Mutating a nanobody against an actinomycete ADP-ribose pyrophosphatase

The target is an ADP-ribose pyrophosphatase from Actinomycetes, an enzyme that hydrolyses ADP-ribose. The site is a helix near its C-terminus, with the following loop and neighbouring strands. All structures and binding outcomes here are computed, and none has been measured at the bench.

Target sequence: MTPQPETGPSDATIQRISSRIVYQNPWMQLREDEIRRPDGSQGIYSYVEKPDFALIIPVDRDGFHLVEQYRYPVSHRSWEFPQGTLPNREDGDPAELARRELAEETGLRAGRLYRLGLLYPAKGMSSQAFTVFVAQQLEVGQNSREHEEQDMRQRQFSQVDLEDMIRGGIVTDDSTIAAYMLYLLADPKRTLE

Starting nanobody: EVQLVESGGGLVQAGGSLRLFCAASGFTVSDYAMAWLRQAPGKRREWVALILRSGITLYADSVKDRFTISRDNAKNTVSLQMNSLKPEDTAIYFCARVAELQPWLWGQGTQVTVSS

Here is the predicted structure of the unmutated complex.
């Protein structure tokens, strides 16, 4: 996990007095910090540390590629942009790591990949962040033969169809919806009706 | 005038089948995403099936492989074929046009009751 600047030097408002790991496993750490607020009062802040992830928007002129994922904590399958935890790296290109995740989840390779921004999915309870990439010039890779079901794990949706799925509550992944907003704002034509 | 009218509900035994119909007037069903939703007693209204403008169909986990949404552009209707019905499927079923702006257009609903 890479540290991020929390605030500017003149904006420190809450001080960490102490910190401990209350629980950990291979996927997360639960921390409990003693803190001091600006008014001098003390308290406890508990939060989760997890590895950051990448979210990839695979798009061509026919639309967007999504995957259908089962999410155990909510016992629900949902359509999402491909996303996954970035592996530990020793100075790898973040874009190259995102390409690897895209290929592993979808079998697609990107001829062009670019970054849109960084978001926090649950910043009140976790330090986890994710980086949004757009993948273009898509090609079906070596893993295309590994898709056992033609439309159960990965499917392309037009922009109109994807937006109707969001309006209709079929897409319930907030990271996917937020990433889509960044994509729309990067397109100057979107500022019109 | 723009309307949606549902029909085809009724009482059916568990394991049975039922077909719901939604007649649309005042607009063309293929120009919109169209949905079936349901509301069981004491529960919130939930999505059941969606047919996108492209014709792609999507289903809630609870009805997947048992229900089939389709549309008939010549008759301007949307239907829901419900097979292998369970008591848990008992609800009022609503047809809806997914709108770009709220509120959505809703029909009056049709009752489906599945007895054991």
């Amino acid at each position: 996990m890479t540290p991020q600047p929390e605030t500017g030097p003149s904006d420190a408002t809450i001080q960490r007095i102490s910190s401990r790991i209350v629980y950990q496993n291979p996927w997360m750490q639960l921390r409990e910090d003693e803190i001091r607020r600006p008014d001098g009062s003390q308290g406890i802040y508990s939060y989760v540390e997890k590895p950051d992830f990448a979210l990839i928007i695979p798009v061509d002129r026919d639309g967007f590629h999504l995957v259908e994922q089962y999410r155990y904590p909510v016992s629900h399958r949902s359509w999402e942009f491909p996303q996954g935890t970035l592996p530990n790296r020793e100075d790898g290109d973040p874009a190259e790591l995102a390409r690897r995740e895209l290929a592993e989840e979808t079998g697609l390779r990107a001829g062009r990949l670019y970054r849109l921004g960084l978001l926090y999915p649950a910043k009140g309870m976790s330090s986890q962040a994710f980086t949004v990439f757009v993948a273009q010039q898509l090609e079906v890779g070596q893993n295309s033969r590994e898709h056992e079901e033609q439309d159960m794990r990965q499917r392309q949706f037009s922009q109109v169809d994807l937006e109707d799925m969001i309006r209709g509550g079929i897409v319930t992944d907030d990271s996917t919806i937020a990433a889509y907003m960044l994509y729309l704002l990067a397109d100057p034509k979107r500022t019109l009706e | 005038e723009v309307q949606l009218v549902e029909s085809g509900g009724g009482l059916v035994q568990a394991g049975g089948s039922l077909r719901l119909f939604c007649a649309a007037s005042g607009f063309t069903v293929s120009d919109y995403a169209m949905a079936w939703l349901r509301q069981a007693p004491g529960k919130r209204r939930e999505w059941v099936a969606l047919i996108l403008r492209s014709g792609i169909t999507l289903y809630a986990d609870s009805v997947k492989d048992r229900f089939t949404i389709s549309r008939d552009n010549a008759k301007n209707t949307v239907s829901l074929q419900m097979n292998s019905l369970k008591p848990e499927d008992t609800a009022i079923y609503f047809c809806a046009r997914v709108a770009e702006l709220q509120p959505w257009l809703w029909g009056q609903g049709t009752q489906v009751t599945v007895s054991s």

Numbering is sequential along each chain, not an antibody scheme, so any residue above 116 belongs to the target. Every mutation is in the binder, and each design is compared with the parent sequence, meaning the best one so far.

The first design is A33L in CDR1, where the binder's Ala33 rests against the target's Asp164. The predicted binding call is a loss. No reliable pose emerges, so there are no contacts to explain it, and the parent stays.

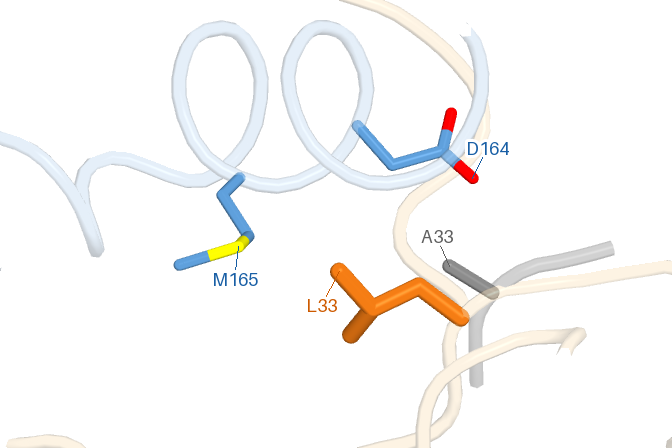
A33L near the target's Asp164 and Met165, with the old side chain gray, the new one orange and target residues blue. These views use one predicted model apiece and draw its polar contacts as dashes; a bond that most other predictions lack is treated as absent in the text.

Next, A33L comes with V98L and Q102R in CDR3. The binder's Val98 lies against Arg167, while Gln102 has no steady partner. This variant is a stronger predicted binder and becomes the parent sequence. Leu33 touches Asp164, Leu98 spans Asp164 and Arg167, and the binder's Trp104 gains a hydrogen bond to the Gly168 backbone. Arg102 makes no lasting contact. Fuller coverage of the helix may help, and the effect of Leu33 evidently depends on its company.

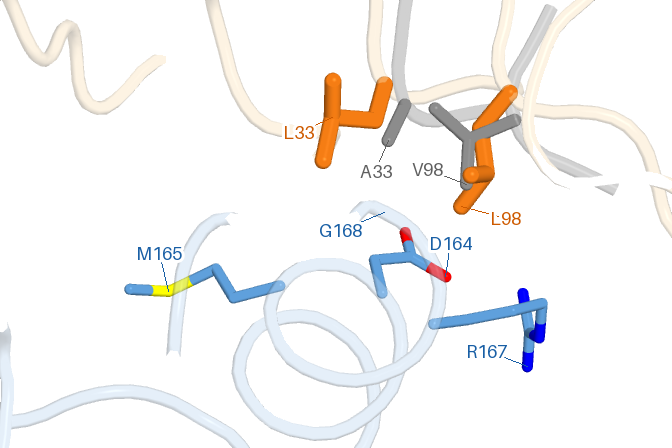
V98L and A33L beside the target's Asp164, Met165, Arg167 and Gly168.

L52A and W104F alter the CDR2 leucine that covers Phe157, Asp161 and Met165, and the tryptophan on Gly168. With these, predicted affinity falls sharply. Ala52 reaches only Asp161, Phe104 hardly meets Gly168, and Leu98 comes off the helix. Losing hydrophobic cover and a hydrogen bond together probably explains it.

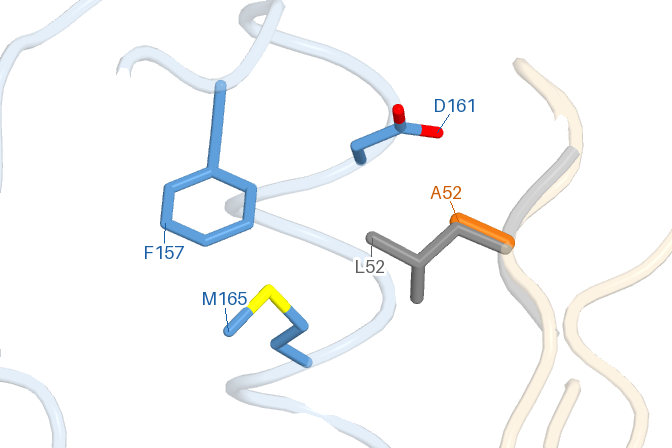
L52A with the target's Phe157, Asp161 and Met165.

L98Y and W104T replace the leucine across Asp164 and Arg167 and the same tryptophan. After these mutations, predicted affinity is much lower, and the model cannot place the binder with confidence. Tyrosine might crowd the helix or threonine fall short of Gly168, but both are guesses.

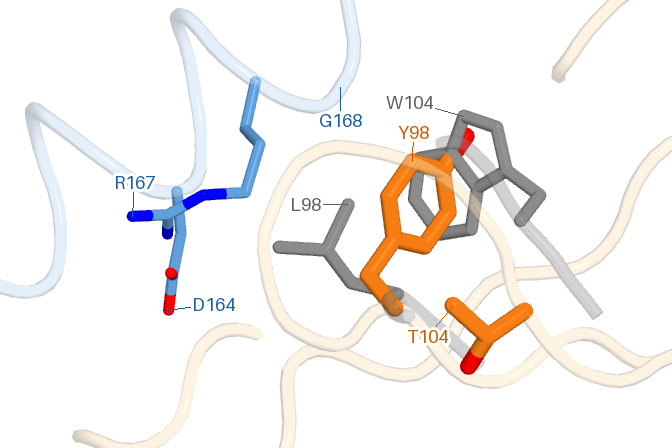
L98Y and W104T near the target's Asp164, Arg167 and Gly168.

P103T changes a CDR3 proline that only grazes Arg167. The predicted call is a gain, and the mutation is kept. Thr103 has no steady target contact, but the binder's Leu101 now lies on Arg167, Arg102 hydrogen-bonds to the Ile166 backbone, and Thr57 makes a backbone hydrogen bond with Arg155. Framework Trp47 leaves Ile170. Removing proline's backbone constraint probably lets the neighbouring residues settle against the target.

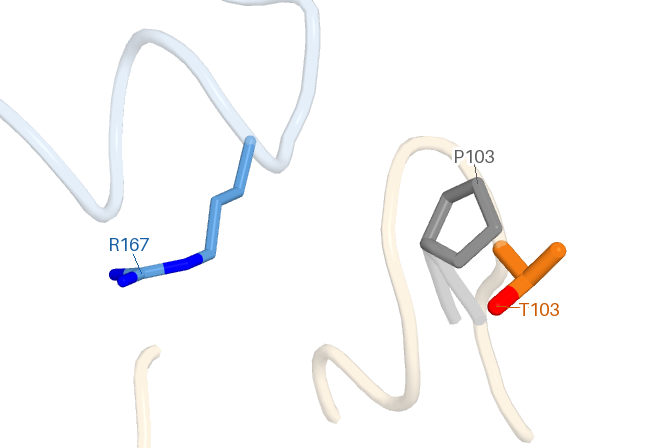
P103T beside the target's Arg167.

Then come R53N and L98M. The binder's Arg53 touches Val160, makes a backbone hydrogen bond with Asp161 and forms a salt bridge with Asp164, despite sitting near the positive Arg167. Leu98 covers Asp164 and Arg167. The variant is predicted to bind far more weakly than the parent. Asn53 retains only the backbone bond, whereas Met98 keeps the leucine's contacts and adds Gly168. That makes the lost arginine the likelier cause, though it is not tested alone.

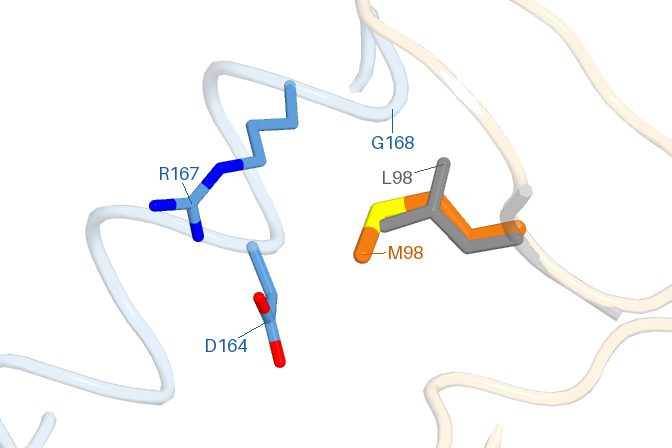
L98M with the target's Asp164, Arg167 and Gly168.

R102E reverses the charge of a residue that now bonds to the backbones of Ile166 and Arg167 and lies on Gly169. With it, modelled affinity falls. Glu102 keeps the backbone-to-backbone bond with Arg167 and the Gly169 contact, but the Ile166 bond goes, as do the hydrogen bonds from the binder's Thr57 and Trp104. A helix's C-terminal end exposes carbonyl oxygens, which plausibly suits a positive hydrogen-bond donor better than a carboxylate.

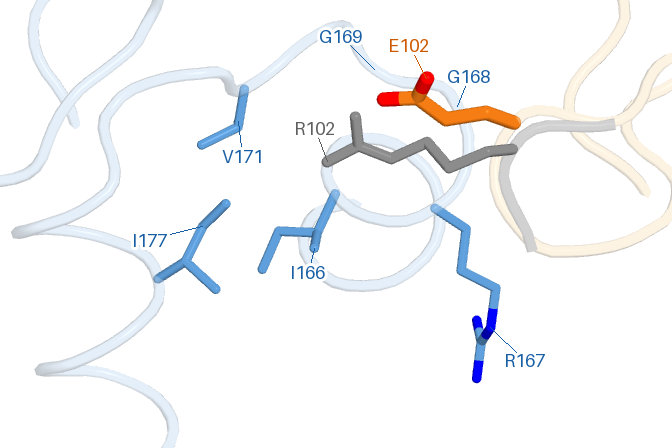
R102E among the target's Ile166, Arg167, Gly168, Gly169, Val171 and Ile177.

L52R and W104S revisit the leucine over Phe157, Asp161 and Met165 and the tryptophan bonded to Gly168. Predicted affinity is much lower afterwards, with no dependable pose. Putting a charge on a largely hydrophobic patch could be costly, as could losing the large ring.

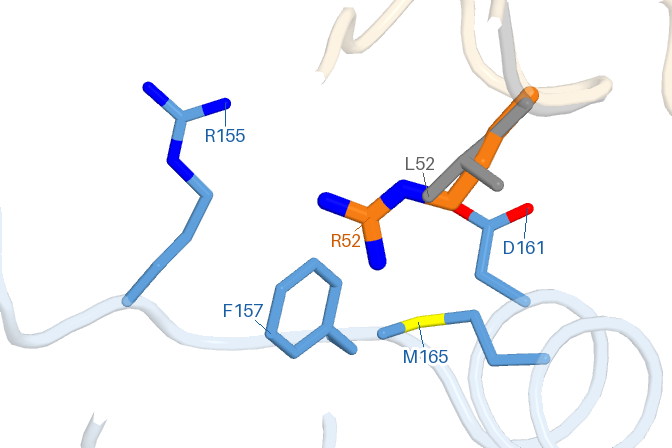
L52R, laid onto the earlier design's pose, with the target's Arg155, Phe157, Asp161 and Met165.

The next design combines L33A, L98I and R102P, changing both leucines on Asp164 and the arginine at the helix end. The computed call is a large loss. The pose shifts: Ala33 still meets Asp164, Ile98 touches Arg167 and Gly168, and Pro102 holds nothing steadily. The binder's Arg53 and Thr57 also lose their backbone bonds. Proline has no hydrogen to donate and restricts the loop, making it a suspect, but the other mutations may contribute.

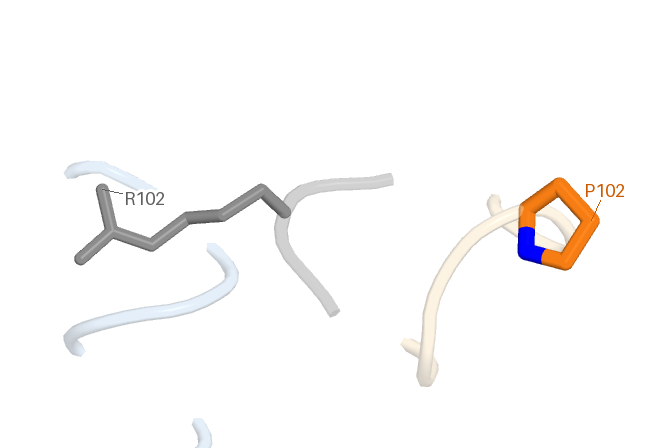
R102P, with the old binder laid onto the new pose and no target residue close enough to draw.

L33V, L52F and I56P change the leucine on Asp164, the leucine over Phe157, Asp161 and Met165, and a CDR2 isoleucine lying on Arg155 and Phe157. This variant is a weaker predicted binder. Val33 and Phe52 keep their predecessors' partners, but Pro56 only brushes Arg155 and Asp161, and the binder's Arg53 loses Val160 and its bond to Asp161. CDR2 appears less well seated, perhaps because of the proline.

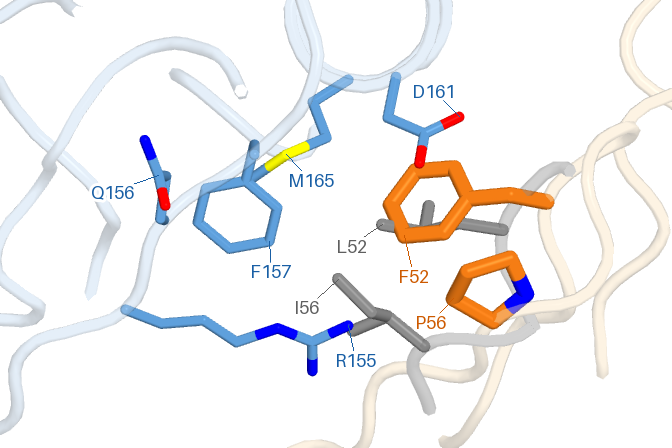
L52F and I56P with the target's Arg155, Gln156, Phe157, Asp161 and Met165.

I56V, L101F and W104R replace that isoleucine, the leucine on Arg167 and the tryptophan on Gly168. With all three, predicted affinity drops. Val56 barely reaches the target, Phe101 stays on Arg167, and Arg104 bonds to the backbones of Arg167 and Gly168. Meanwhile the binder's Leu98 loses its contacts and Arg102 its Ile166 bond. Arginine can evidently donate here, but that does not seem to offset looser packing elsewhere.

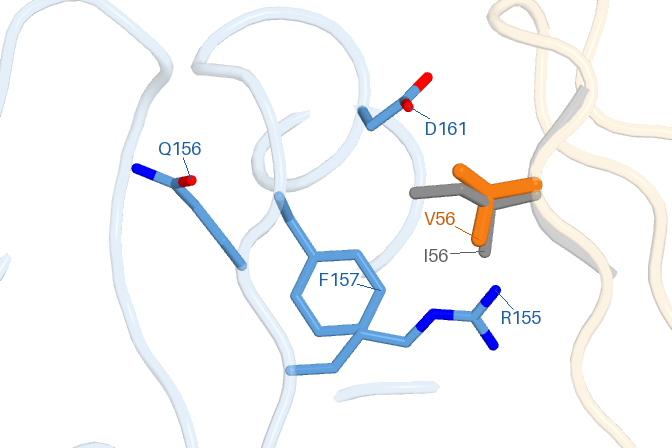
I56V beside the target's Arg155, Gln156, Phe157 and Asp161.

L33I, L52V and S54Y alter the leucines on Asp164 and Phe157, plus a serine that hydrogen-bonds to Asp161 through both backbone and side chain. After this, expected affinity is far lower. Ile33 adds Met165, but Val52 misses Phe157 and the binder's Ile56 leaves Arg155. Tyr54 lies on Ser158 and Asp161, keeping only the backbone bond. The uncovered phenylalanine and missing serine bond are both plausible causes.

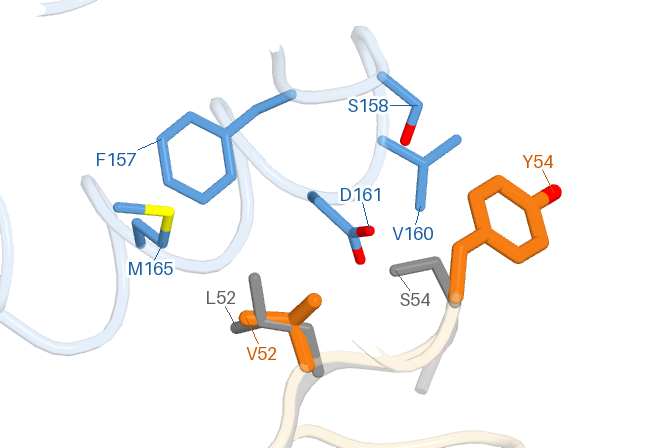
L52V and S54Y with the target's Phe157, Ser158, Val160, Asp161 and Met165.

L50F and L101I change a CDR2 leucine on Ile170 and the CDR3 leucine on Arg167. The predicted call is a gain, and both pass into the parent sequence. Phe50 stays on Ile170, now joined by the binder's Leu58, and Arg102 adds a bond to the Val171 backbone. Ile101 only skims Arg167. Tighter hydrophobic packing around Ile170 is a reasonable explanation, although neither mutation is isolated.

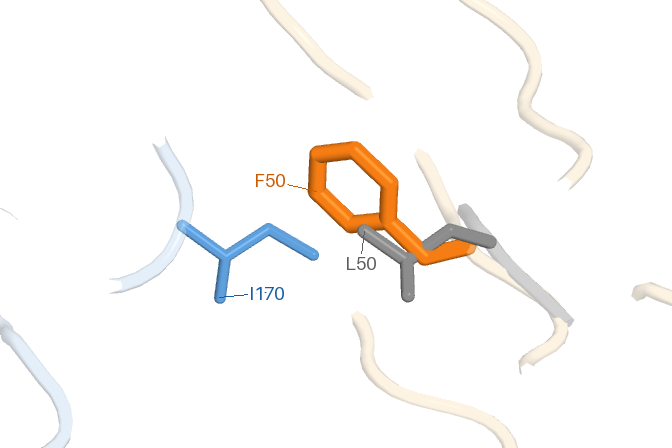
L50F against the target's Ile170.

L58I swaps a CDR2 leucine touching the target's Trp79, Phe157 and Ile170 for its isomer. The variant's predicted binding is about the same, so the parent stays. Ile58 keeps only Ile170, and the binder's Thr57 loses its bond to Arg155. The contacts do not explain why this costs so little.

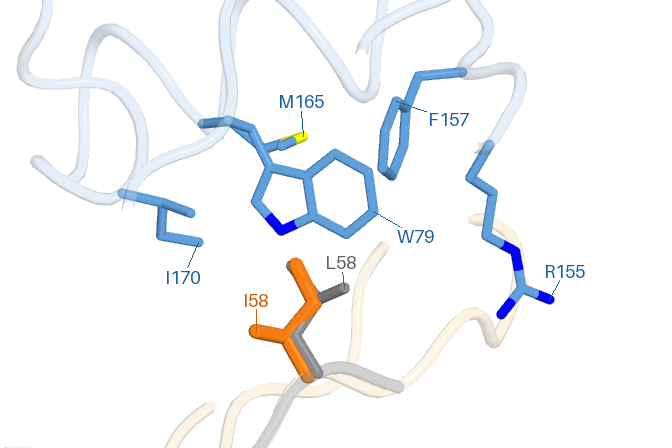
L58I with the target's Trp79, Arg155, Phe157, Met165 and Ile170.

L33D and W104Y replace the leucine now touching Asp164 and Ile170, and the tryptophan on Gly168. With these, computed affinity falls steeply. Tyr104 preserves both the contact and the hydrogen bond, but Asp33 puts a negative charge beside Asp164. The binder's Leu52 slips off Phe157 and Arg53 loses its Asp161 bond, while Asp61 gains a salt bridge with Arg153. Repulsion at position 33 is the likelier culprit.

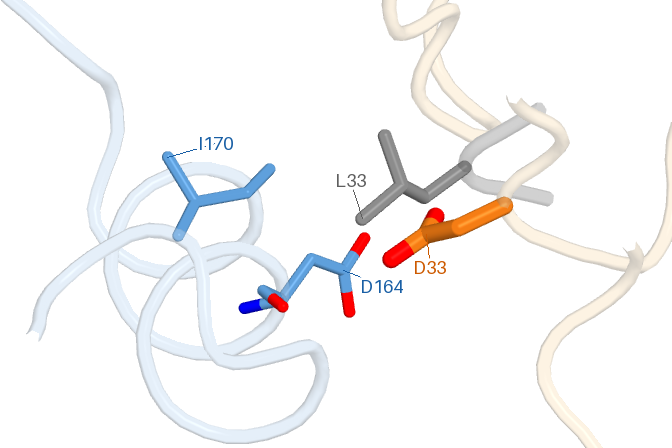
L33D near the target's Asp164 and Ile170.

S54E and L58H change the serine bonded to Asp161 and the leucine on the target's Trp79, Phe157 and Ile170. After these, predicted affinity is much lower. Glu54 bonds to Ser158 but sits against the like-charged Asp161. His58 bonds to the target's Glu68 and Trp79 while leaving Phe157 and Ile170. The new polar contacts apparently cannot repay the charge clash and lost packing.

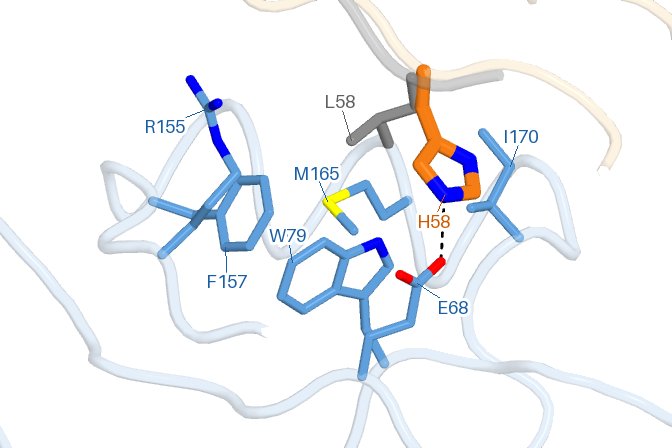
L58H among the target's Glu68, Trp79, Arg155, Phe157, Met165 and Ile170.

The best design overall carries A33L, L50F, V98L, L101I, Q102R and P103T. It is predicted to bind far better than the start, with a confidently modelled interface.

Final sequence: EVQLVESGGGLVQAGGSLRLFCAASGFTVSDYLMAWLRQAPGKRREWVAFILRSGITLYADSVKDRFTISRDNAKNTVSLQMNSLKPEDTAIYFCARLAEIRTWLWGQGTQVTVSS

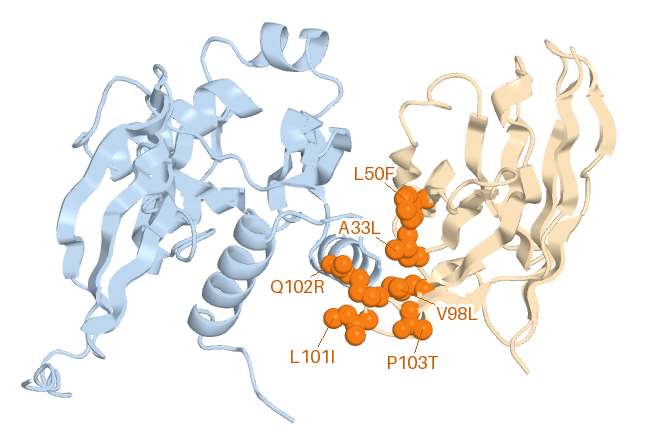
The whole final complex, with the target pale blue, the binder pale orange and side chains that differ from the start as orange spheres.

For this target, the predictions favor hydrophobic cover over Phe157, Met165 and Ile170, supplied by the binder's Phe50, Leu52, Ile56 and Leu58, with isoleucine also acceptable at 58. The acidic side of the helix suits the binder's Ser54 bonding to Asp161 and Arg53 pairing with Asp164, alongside uncharged leucines at 33 and 98. The exposed backbone from Ile166 to Val171 suits hydrogen-bond donors, here the binder's Arg102 and Trp104, with threonine preferred over proline at 103.

The predictions argue against acidic residues at binder positions 33, 54 and 102, short or charged side chains at 52, and proline at 56 or 102. Every design that replaces Arg53 or Trp104 also fares worse. Apart from R102E, these warnings come from combined mutations, so they say less about any single position.